Scientist: The target is Endonuclease V: MTRINVVAPTELSRQHLVAEYRELPRIFNLVRKAIERGERPDLLAIPEYTLGRGHVRFFYPRLLYLADRQAALVAEMQARGYAPFYTEHPTITHADIPREWWSDWLPDEHAYAINRARIAERS

The starting nanobody, numbered sequentially along its chain, is: EVQLVESGGGLVQAGGFLRLSCELRGSLSEDDVIAWFRQAPGKEREFVAGMNMDGLVIEFVKGRFTISRDNAKSTVYLQMSSLKPEDTAIYFCARNDLNVILLKELELYYWGRGTQVTVSS

Folding the sequences together gives this model.
């Protein structure tokens, strides 16, 4: 199951950082499958960041957030002395996905709070 | 558990080529990374090339050294070409199960014994 954090990549353990880096790009393929099924982007389908049901689908229409998140994960990995295998910005590698899916998103204090609590439980 | 057995080192003239082999004994997982490092006399061990189980590669000696894998033989290769005296070093095969190339924290790798490569001018 794919889990997208909102806390800064610097707050993540090595395990969480590498896991999110690997898992996040799967959502671009899930969006492609949704498009094949005839789905359209809908910011209101899952209106808030959640750690339960709807976690992944929340991000389907917010691909710009995901693209910037991936770049930040890569940058933090490089700062720690890792060499990631994928470093291209997702807006380049997933340019085939229609523009209406690429909304941005600004996490609120609630999103940060629940994400930090989940990370602390799993540390 | 995975054991790493390097071979293929030796003495070669500048401009020459060598292929190093790293035989992988044991089971690998999807999170395994295989890498080549080298250590010249008086220098620190440095990354040369590495790959993951999906076949993606990172190669620091661009245009001259290529990493590849033969799944049927459970062997990872380092093809070295246009060799220069500064390539003289002990070459090590290394493995981690962290699904990322580590350029620091090298104690987290499992290391082979190394194979000597000497390039004469």
């Amino acid at each position: 199951m794919t889990r997208i954090n909102v806390v800064a990549p610097t707050e993540l353990s090595r395990q969480h950082l590498v896991a999110e880096y690997r898992e996040l790009p799967r959502i671009f393929n899930l969006v492609r499958k949704a498009i094949e099924r005839g789905e359209r982007p809908d910011l209101l389908a899952i209106p808030e960041y959640t750690l339960g049901r709807g976690h992944v689908r929340f991000f389907y229409p917010r691909l710009l957030y995901l693209a910037d998140r991936q770049a930040a994960l890569v940058a933090e990995m490089q700062a720690r002395g890792y060499a990631p295998f994928y470093t291209e910005h997702p807006t380049i590698t997933h340019a085939d996905i229609p523009r209406e899916w690429w909304s941005d998103w600004l996490p609120d204090e609630h999103a940060y709070a629940i994400n930090r609590a989940r990370i602390a439980e799993r540390s | 558990e995975v054991q790493l057995v390097e071979s293929g080192g030796g003495l070669v003239q500048a401009g020459g080529f060598l292929r190093l082999s790293c035989e992988l004994r044991g089971s690998l997982s999807e999170d395994d990374v295989i890498a080549w490092f080298r250590q010249a006399p008086g220098k620190e061990r440095e990354f040369v090339a590495g790959m993951n189980m999906d076949g993606l590669v990172i190669e620091f000696v661009k245009g001259r050294f290529t990493i590849s894998r033969d799944n049927a033989k459970s062997t990872v290769y380092l093809q070295m070409s246009s060799l220069k005296p500064e390539d003289t070093a002990i070459y090590f095969c290394a493995r981690n199960d962290l699904n990322v190339i580590l350029l620091k924290e090298l104690e987290l790798y499992y290391w082979g014994r190394g194979t000597q490569v000497t390039v004469s001018s």

Colleague: The complexes are modelled and the binding outcomes predicted from them, so neither is measured.

Scientist: Does the nanobody bind better or worse with Val33Pro, Asn52Ser and Leu108Pro?

Colleague: Far worse, by prediction. Binder Val33 in CDR1 and Asn52 in CDR2 normally rest against target Phe85, while CDR3's Leu108 grazes target Arg14. The mutant has no reliable placement, perhaps because that aromatic ring loses support.

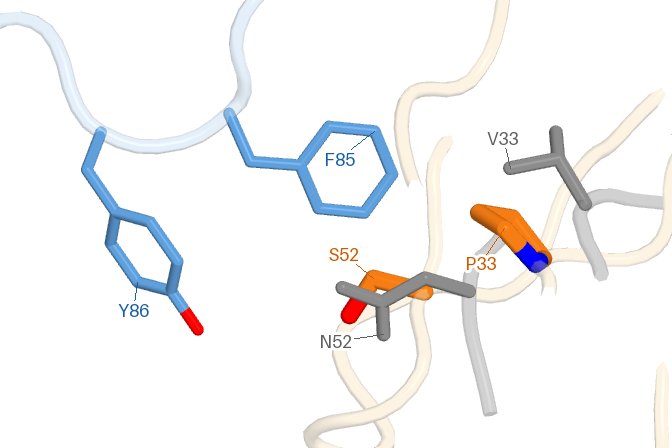
Asn52Ser and Val33Pro near target Phe85 and Tyr86, with old side chains gray, new ones orange and target residues blue. Only one of the repeated predictions is pictured each time, with dashes for its possible hydrogen bonds; the text counts only contacts that most of the models share.

Scientist: Which way does binding move with Ile101Gly, Leu102Thr and Leu108Asn in CDR3?

Colleague: Sharply downward in the prediction, with no trustworthy complex. Binder Ile101 normally covers target Ala83 and Phe85, and Leu102 meets target Tyr82. The replacements may remove too much nonpolar surface.

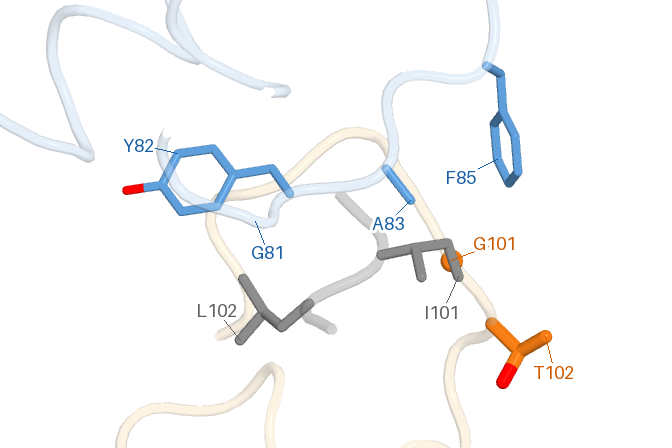
Ile101Gly and Leu102Thr with target Gly81, Tyr82, Ala83 and Phe85.

Scientist: Would Met51Val, Val57Tyr and Ile101Met compromise the hold?

Colleague: Yes, it is predicted to weaken. In CDR2, position 51 loses its faint touch on target Phe85, while 57 keeps its own. Met101 retains isoleucine's packing and backbone hydrogen bond to target Ala83, so the contacts hardly explain the decline.

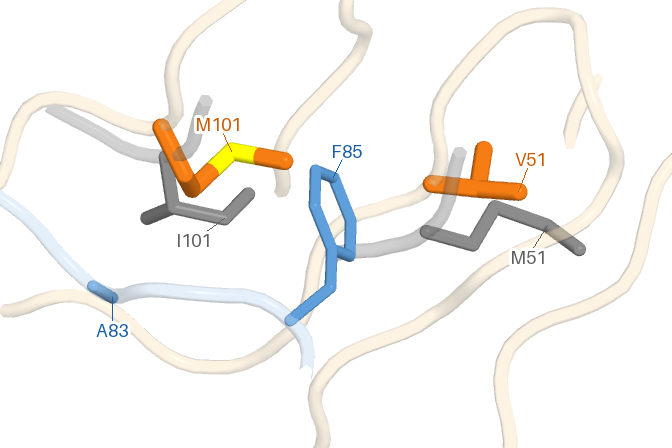
Ile101Met and Met51Val beside target Ala83 and Phe85.

Scientist: If I skip Asn52Met, Ile101Phe and Leu108Trp, do I miss a better binder?

Colleague: No, predicted binding falls steeply, and the placement is uncertain. Binder Asn52 and Ile101 both adjoin target Phe85, so enlarging them may crowd it.

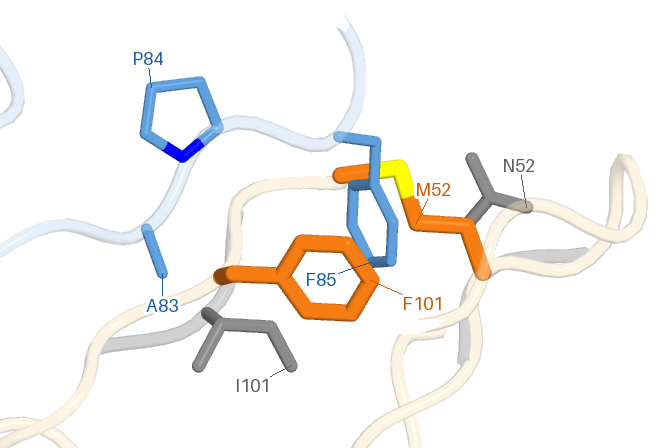
Ile101Phe and Asn52Met overlaid on the earlier pose, with target Ala83, Pro84 and Phe85.

Scientist: If we make Val33Ala, Asn52Ser and Leu102Val, do we lose affinity?

Colleague: Yes, predicted affinity plunges, and no dependable complex emerges. All three side chains shrink, possibly leaving gaps around target Phe85 and Tyr82.

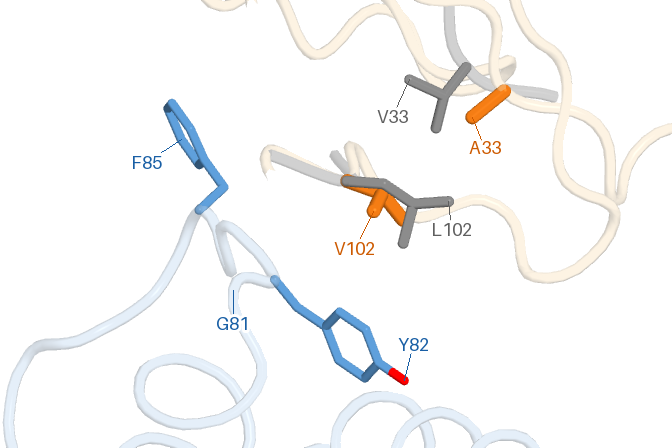
Leu102Val and Val33Ala with target Gly81, Tyr82 and Phe85.

Scientist: Is the Leu56Ala, Leu102Pro and Lys104Arg mutant worth synthesizing?

Colleague: Likely so. Predicted binding improves, making this the working design. In CDR2, the smaller Ala56 still reaches target Phe85 and Tyr86. In CDR3, Pro102 stays against target Tyr82, while Arg104 touches target Gly81 more lightly than lysine does. Binder Glu105 gains a hydrogen bond to target Tyr82, though binder Leu98 loosens from target Arg14. Proline may steady the loop, but no change is isolated.

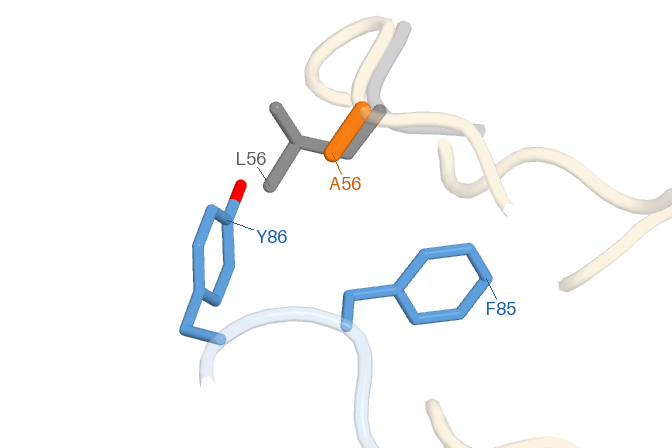
Leu56Ala beside target Phe85 and Tyr86.

Scientist: Do Val33Leu, Asn52Asp and Leu103Tyr make that design better or worse?

Colleague: Much worse in the prediction, without a credible placement. Leu103 in CDR3 normally pairs backbones with target Gly81 and leans on target Ala83. Extra bulk there, or bulk and charge beside target Phe85, may fit badly.

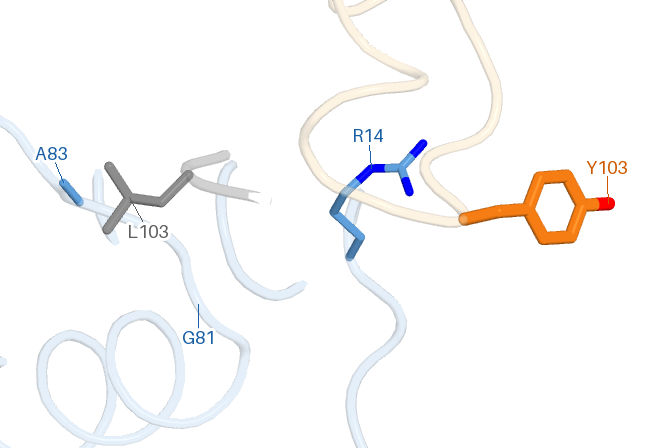
Leu103Tyr overlaid on the earlier pose, with target Arg14, Gly81 and Ala83.

Scientist: Where does binding go with Ile58Val, Ile101Leu and Leu108Tyr?

Colleague: Downward, as computed. Val58 in CDR2 still meets target Ala83 and Phe85. Leu101 keeps the backbone bond but loses packing against target Ala83, suggesting that side-chain shape matters. Tyr108 gives up leucine's contact with target Arg14. Binder Asp31's salt bridge to target Arg22 also disappears, as does the binder's Glu105 hydrogen bond.

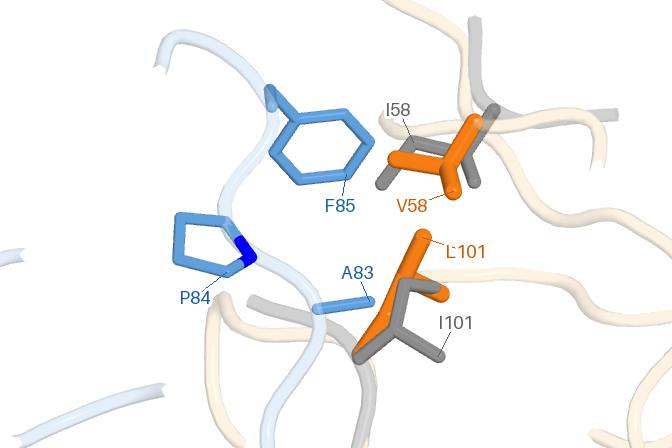
Ile101Leu and Ile58Val with target Ala83, Pro84 and Phe85.

Scientist: Would Asn52Phe, Leu103Gly and Arg104Lys compromise the hold?

Colleague: Yes, severely, by prediction, leaving the new contacts uncertain. Phenylalanine might crowd target Phe85, and glycine might slacken the backbone paired with target Gly81.

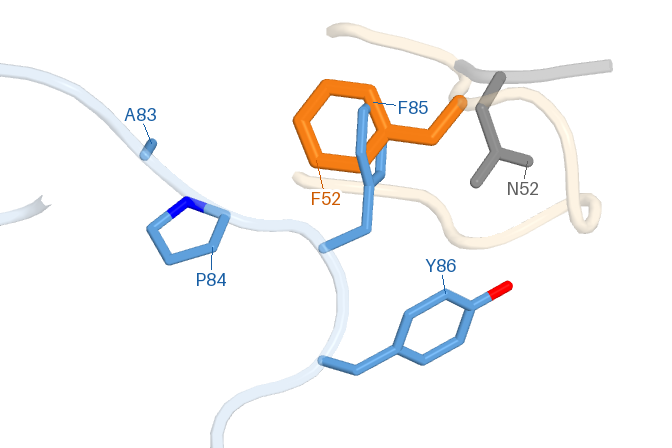
Asn52Phe overlaid on the earlier pose, with target Ala83, Pro84, Phe85 and Tyr86.

Scientist: Would omitting Leu98Phe, Leu103Ile and Arg104Gln mean missing a better binder?

Colleague: No, predicted binding declines. In CDR3, Phe98 sits more firmly against target Arg14 and Val18, Ile103 keeps its backbone bond, and Gln104 still brushes target Gly81. These contacts don't explain the loss.

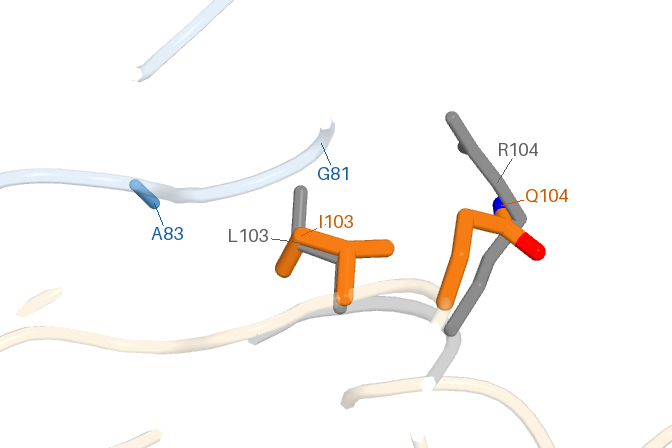
Leu103Ile and Arg104Gln near target Gly81 and Ala83.

Scientist: Do Gly50His, Asp54Glu and Leu108Thr cost affinity?

Colleague: Yes, computed affinity falls greatly. Two faint CDR2 contacts grow, with His50 resting on target Phe85 and Glu54 hydrogen bonding to target Tyr86. But on the binder, Thr108 leaves target Arg14, Ile58 leaves target Ala83, and Glu105 loses its bond. Those losses may outweigh the gains.

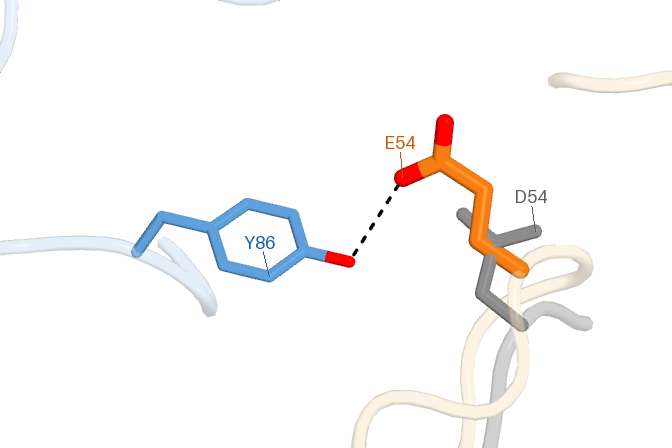
Asp54Glu beside target Tyr86.

Scientist: Are Asp31Tyr, Asn99Asp and Ile101Trp worth making for tighter binding?

Colleague: No, expected binding is far poorer, with no convincing complex. Asp31 in CDR1 and Asn99 in CDR3 normally meet target Arg22. Tyrosine cannot keep aspartate's salt bridge, and tryptophan may be too large beside target Ala83 and Phe85.

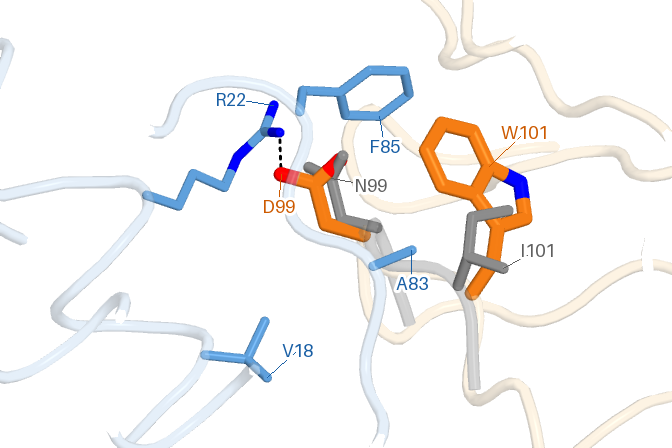
Ile101Trp and Asn99Asp with target Val18, Arg22, Ala83 and Phe85.

Scientist: Is binding better or worse with Val57Met, Arg104Val and Leu108Trp?

Colleague: Far worse, as modelled. Met57 still skims target Phe85, but binder positions 104 and 108 disengage and Glu105 loses its bond. New packing from binder Val100 to target Met77 and a salt bridge from binder Glu107 to target Arg14 apparently cannot compensate.

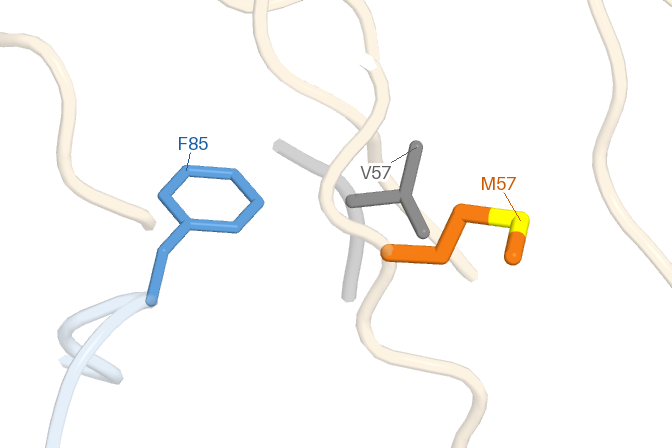
Val57Met near target Phe85.

Scientist: Which direction does binding take with Asp31Tyr, Val100Leu and Leu108Tyr?

Colleague: Steeply downward, by prediction. Tyr31 touches target Arg22 without a salt bridge. In CDR3, Leu100 keeps target Val18 but trades target Pro84 for Met77 and Tyr82. Binder Tyr108 disengages, Leu103 leaves target Ala83, and binder Glu105 loses its bond, although Glu107 again pairs with target Arg14. The larger residues may displace the loop.

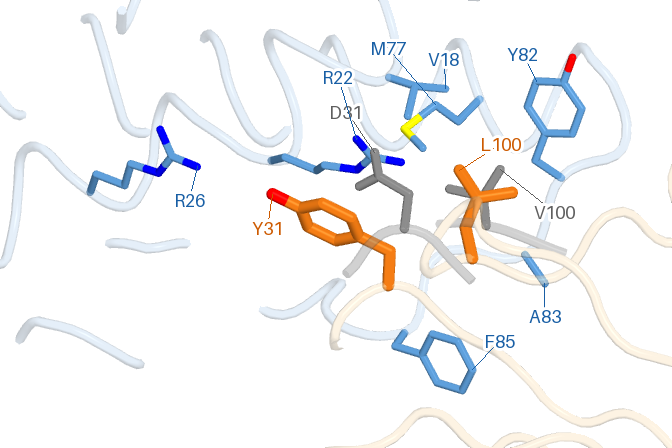
Val100Leu and Asp31Tyr with target residues including Val18, Arg22, Met77 and Tyr82.

Scientist: Would Val57Thr, Asn96Ala and Asn99Gly compromise the hold?

Colleague: Unlikely. It is predicted to tighten, and this becomes the working design. Thr57 still grazes target Phe85, and CDR3 position 96 has no lasting contact either way. Gly99 gives up target Arg22 and brushes target Phe85, while binder Leu98 settles onto target Arg14, Val18 and Tyr82. Smaller neighbours may let that leucine seat better, though the three changes cannot be separated.

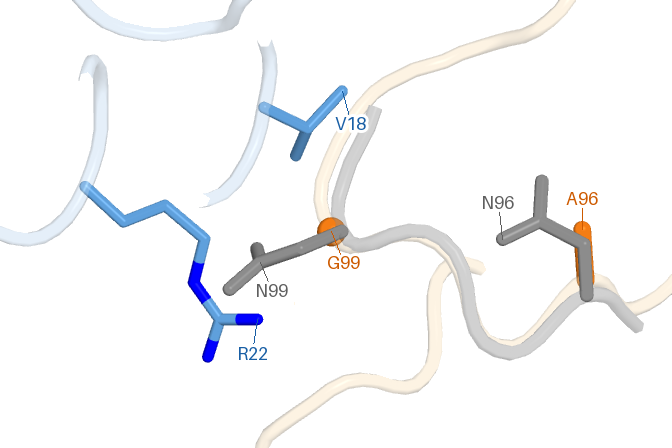
Asn99Gly and Asn96Ala with target Val18 and Arg22.

Scientist: If I leave out Ile101Leu, Leu103Pro and Glu105Leu, do I miss a better binder?

Colleague: No, predicted binding drops heavily, with no reliable placement. Proline lacks an amide hydrogen and may disrupt backbone pairing with target Gly81. Leu105 cannot reproduce glutamate's salt bridge to target Arg14 or hydrogen bond to target Tyr82.

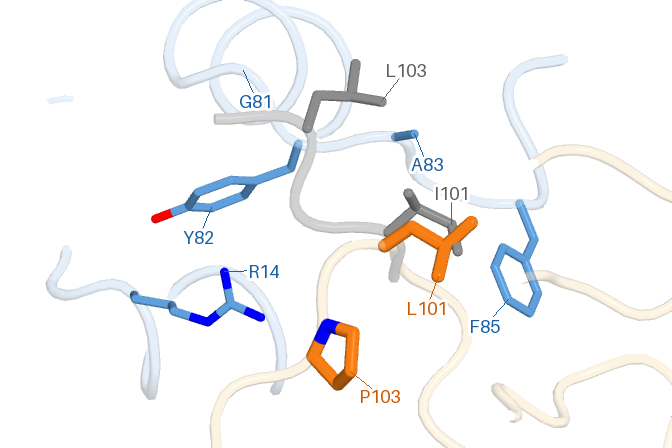
Ile101Leu and Leu103Pro with target Arg14, Gly81, Tyr82, Ala83 and Phe85.

Scientist: Which design comes out best?

Colleague: The one carrying Leu56Ala, Val57Thr, Asn96Ala, Asn99Gly, Leu102Pro and Lys104Arg. Its interface is confidently modelled, and its predicted binding far exceeds the starting nanobody's. Its sequence is: EVQLVESGGGLVQAGGFLRLSCELRGSLSEDDVIAWFRQAPGKEREFVAGMNMDGATIEFVKGRFTISRDNAKSTVYLQMSSLKPEDTAIYFCARADLGVIPLRELELYYWGRGTQVTVSS

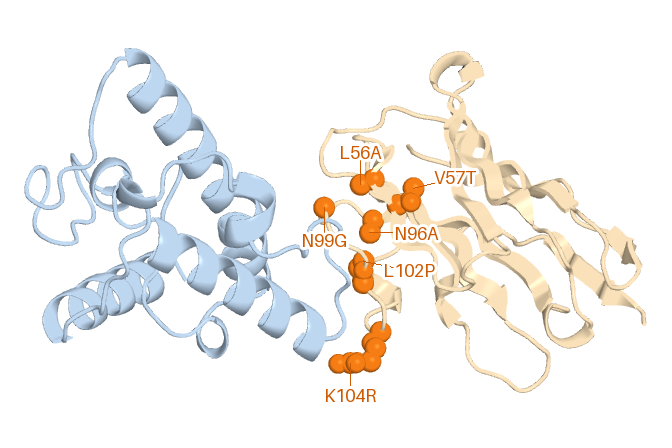
The final complex, with target pale blue, binder pale orange and changed side chains as orange spheres.

Scientist: What does this target want from a binder?

Colleague: The predictions favor backbone pairing from binder Ile101 and Leu103 to target Ala83 and Gly81. They favor surrounding target Phe85 with the binder's aliphatic Val33, Ala56, Ile58 and Ile101, plus neutral Asn52, which hydrogen bonds to target Tyr86. Nonpolar binder Leu98, Val100 and Pro102 cover target Tyr82, and Leu108 rests on target Arg14. Acidic binder Asp31 and Glu105 complement target Arg22 and Arg14.

They disfavor added aromatic bulk and the replacements tried at binder positions 33, 52, 101, 103 and 108, although grouped changes leave individual blame uncertain. Both predicted gains come from mostly compact replacements around an intact core.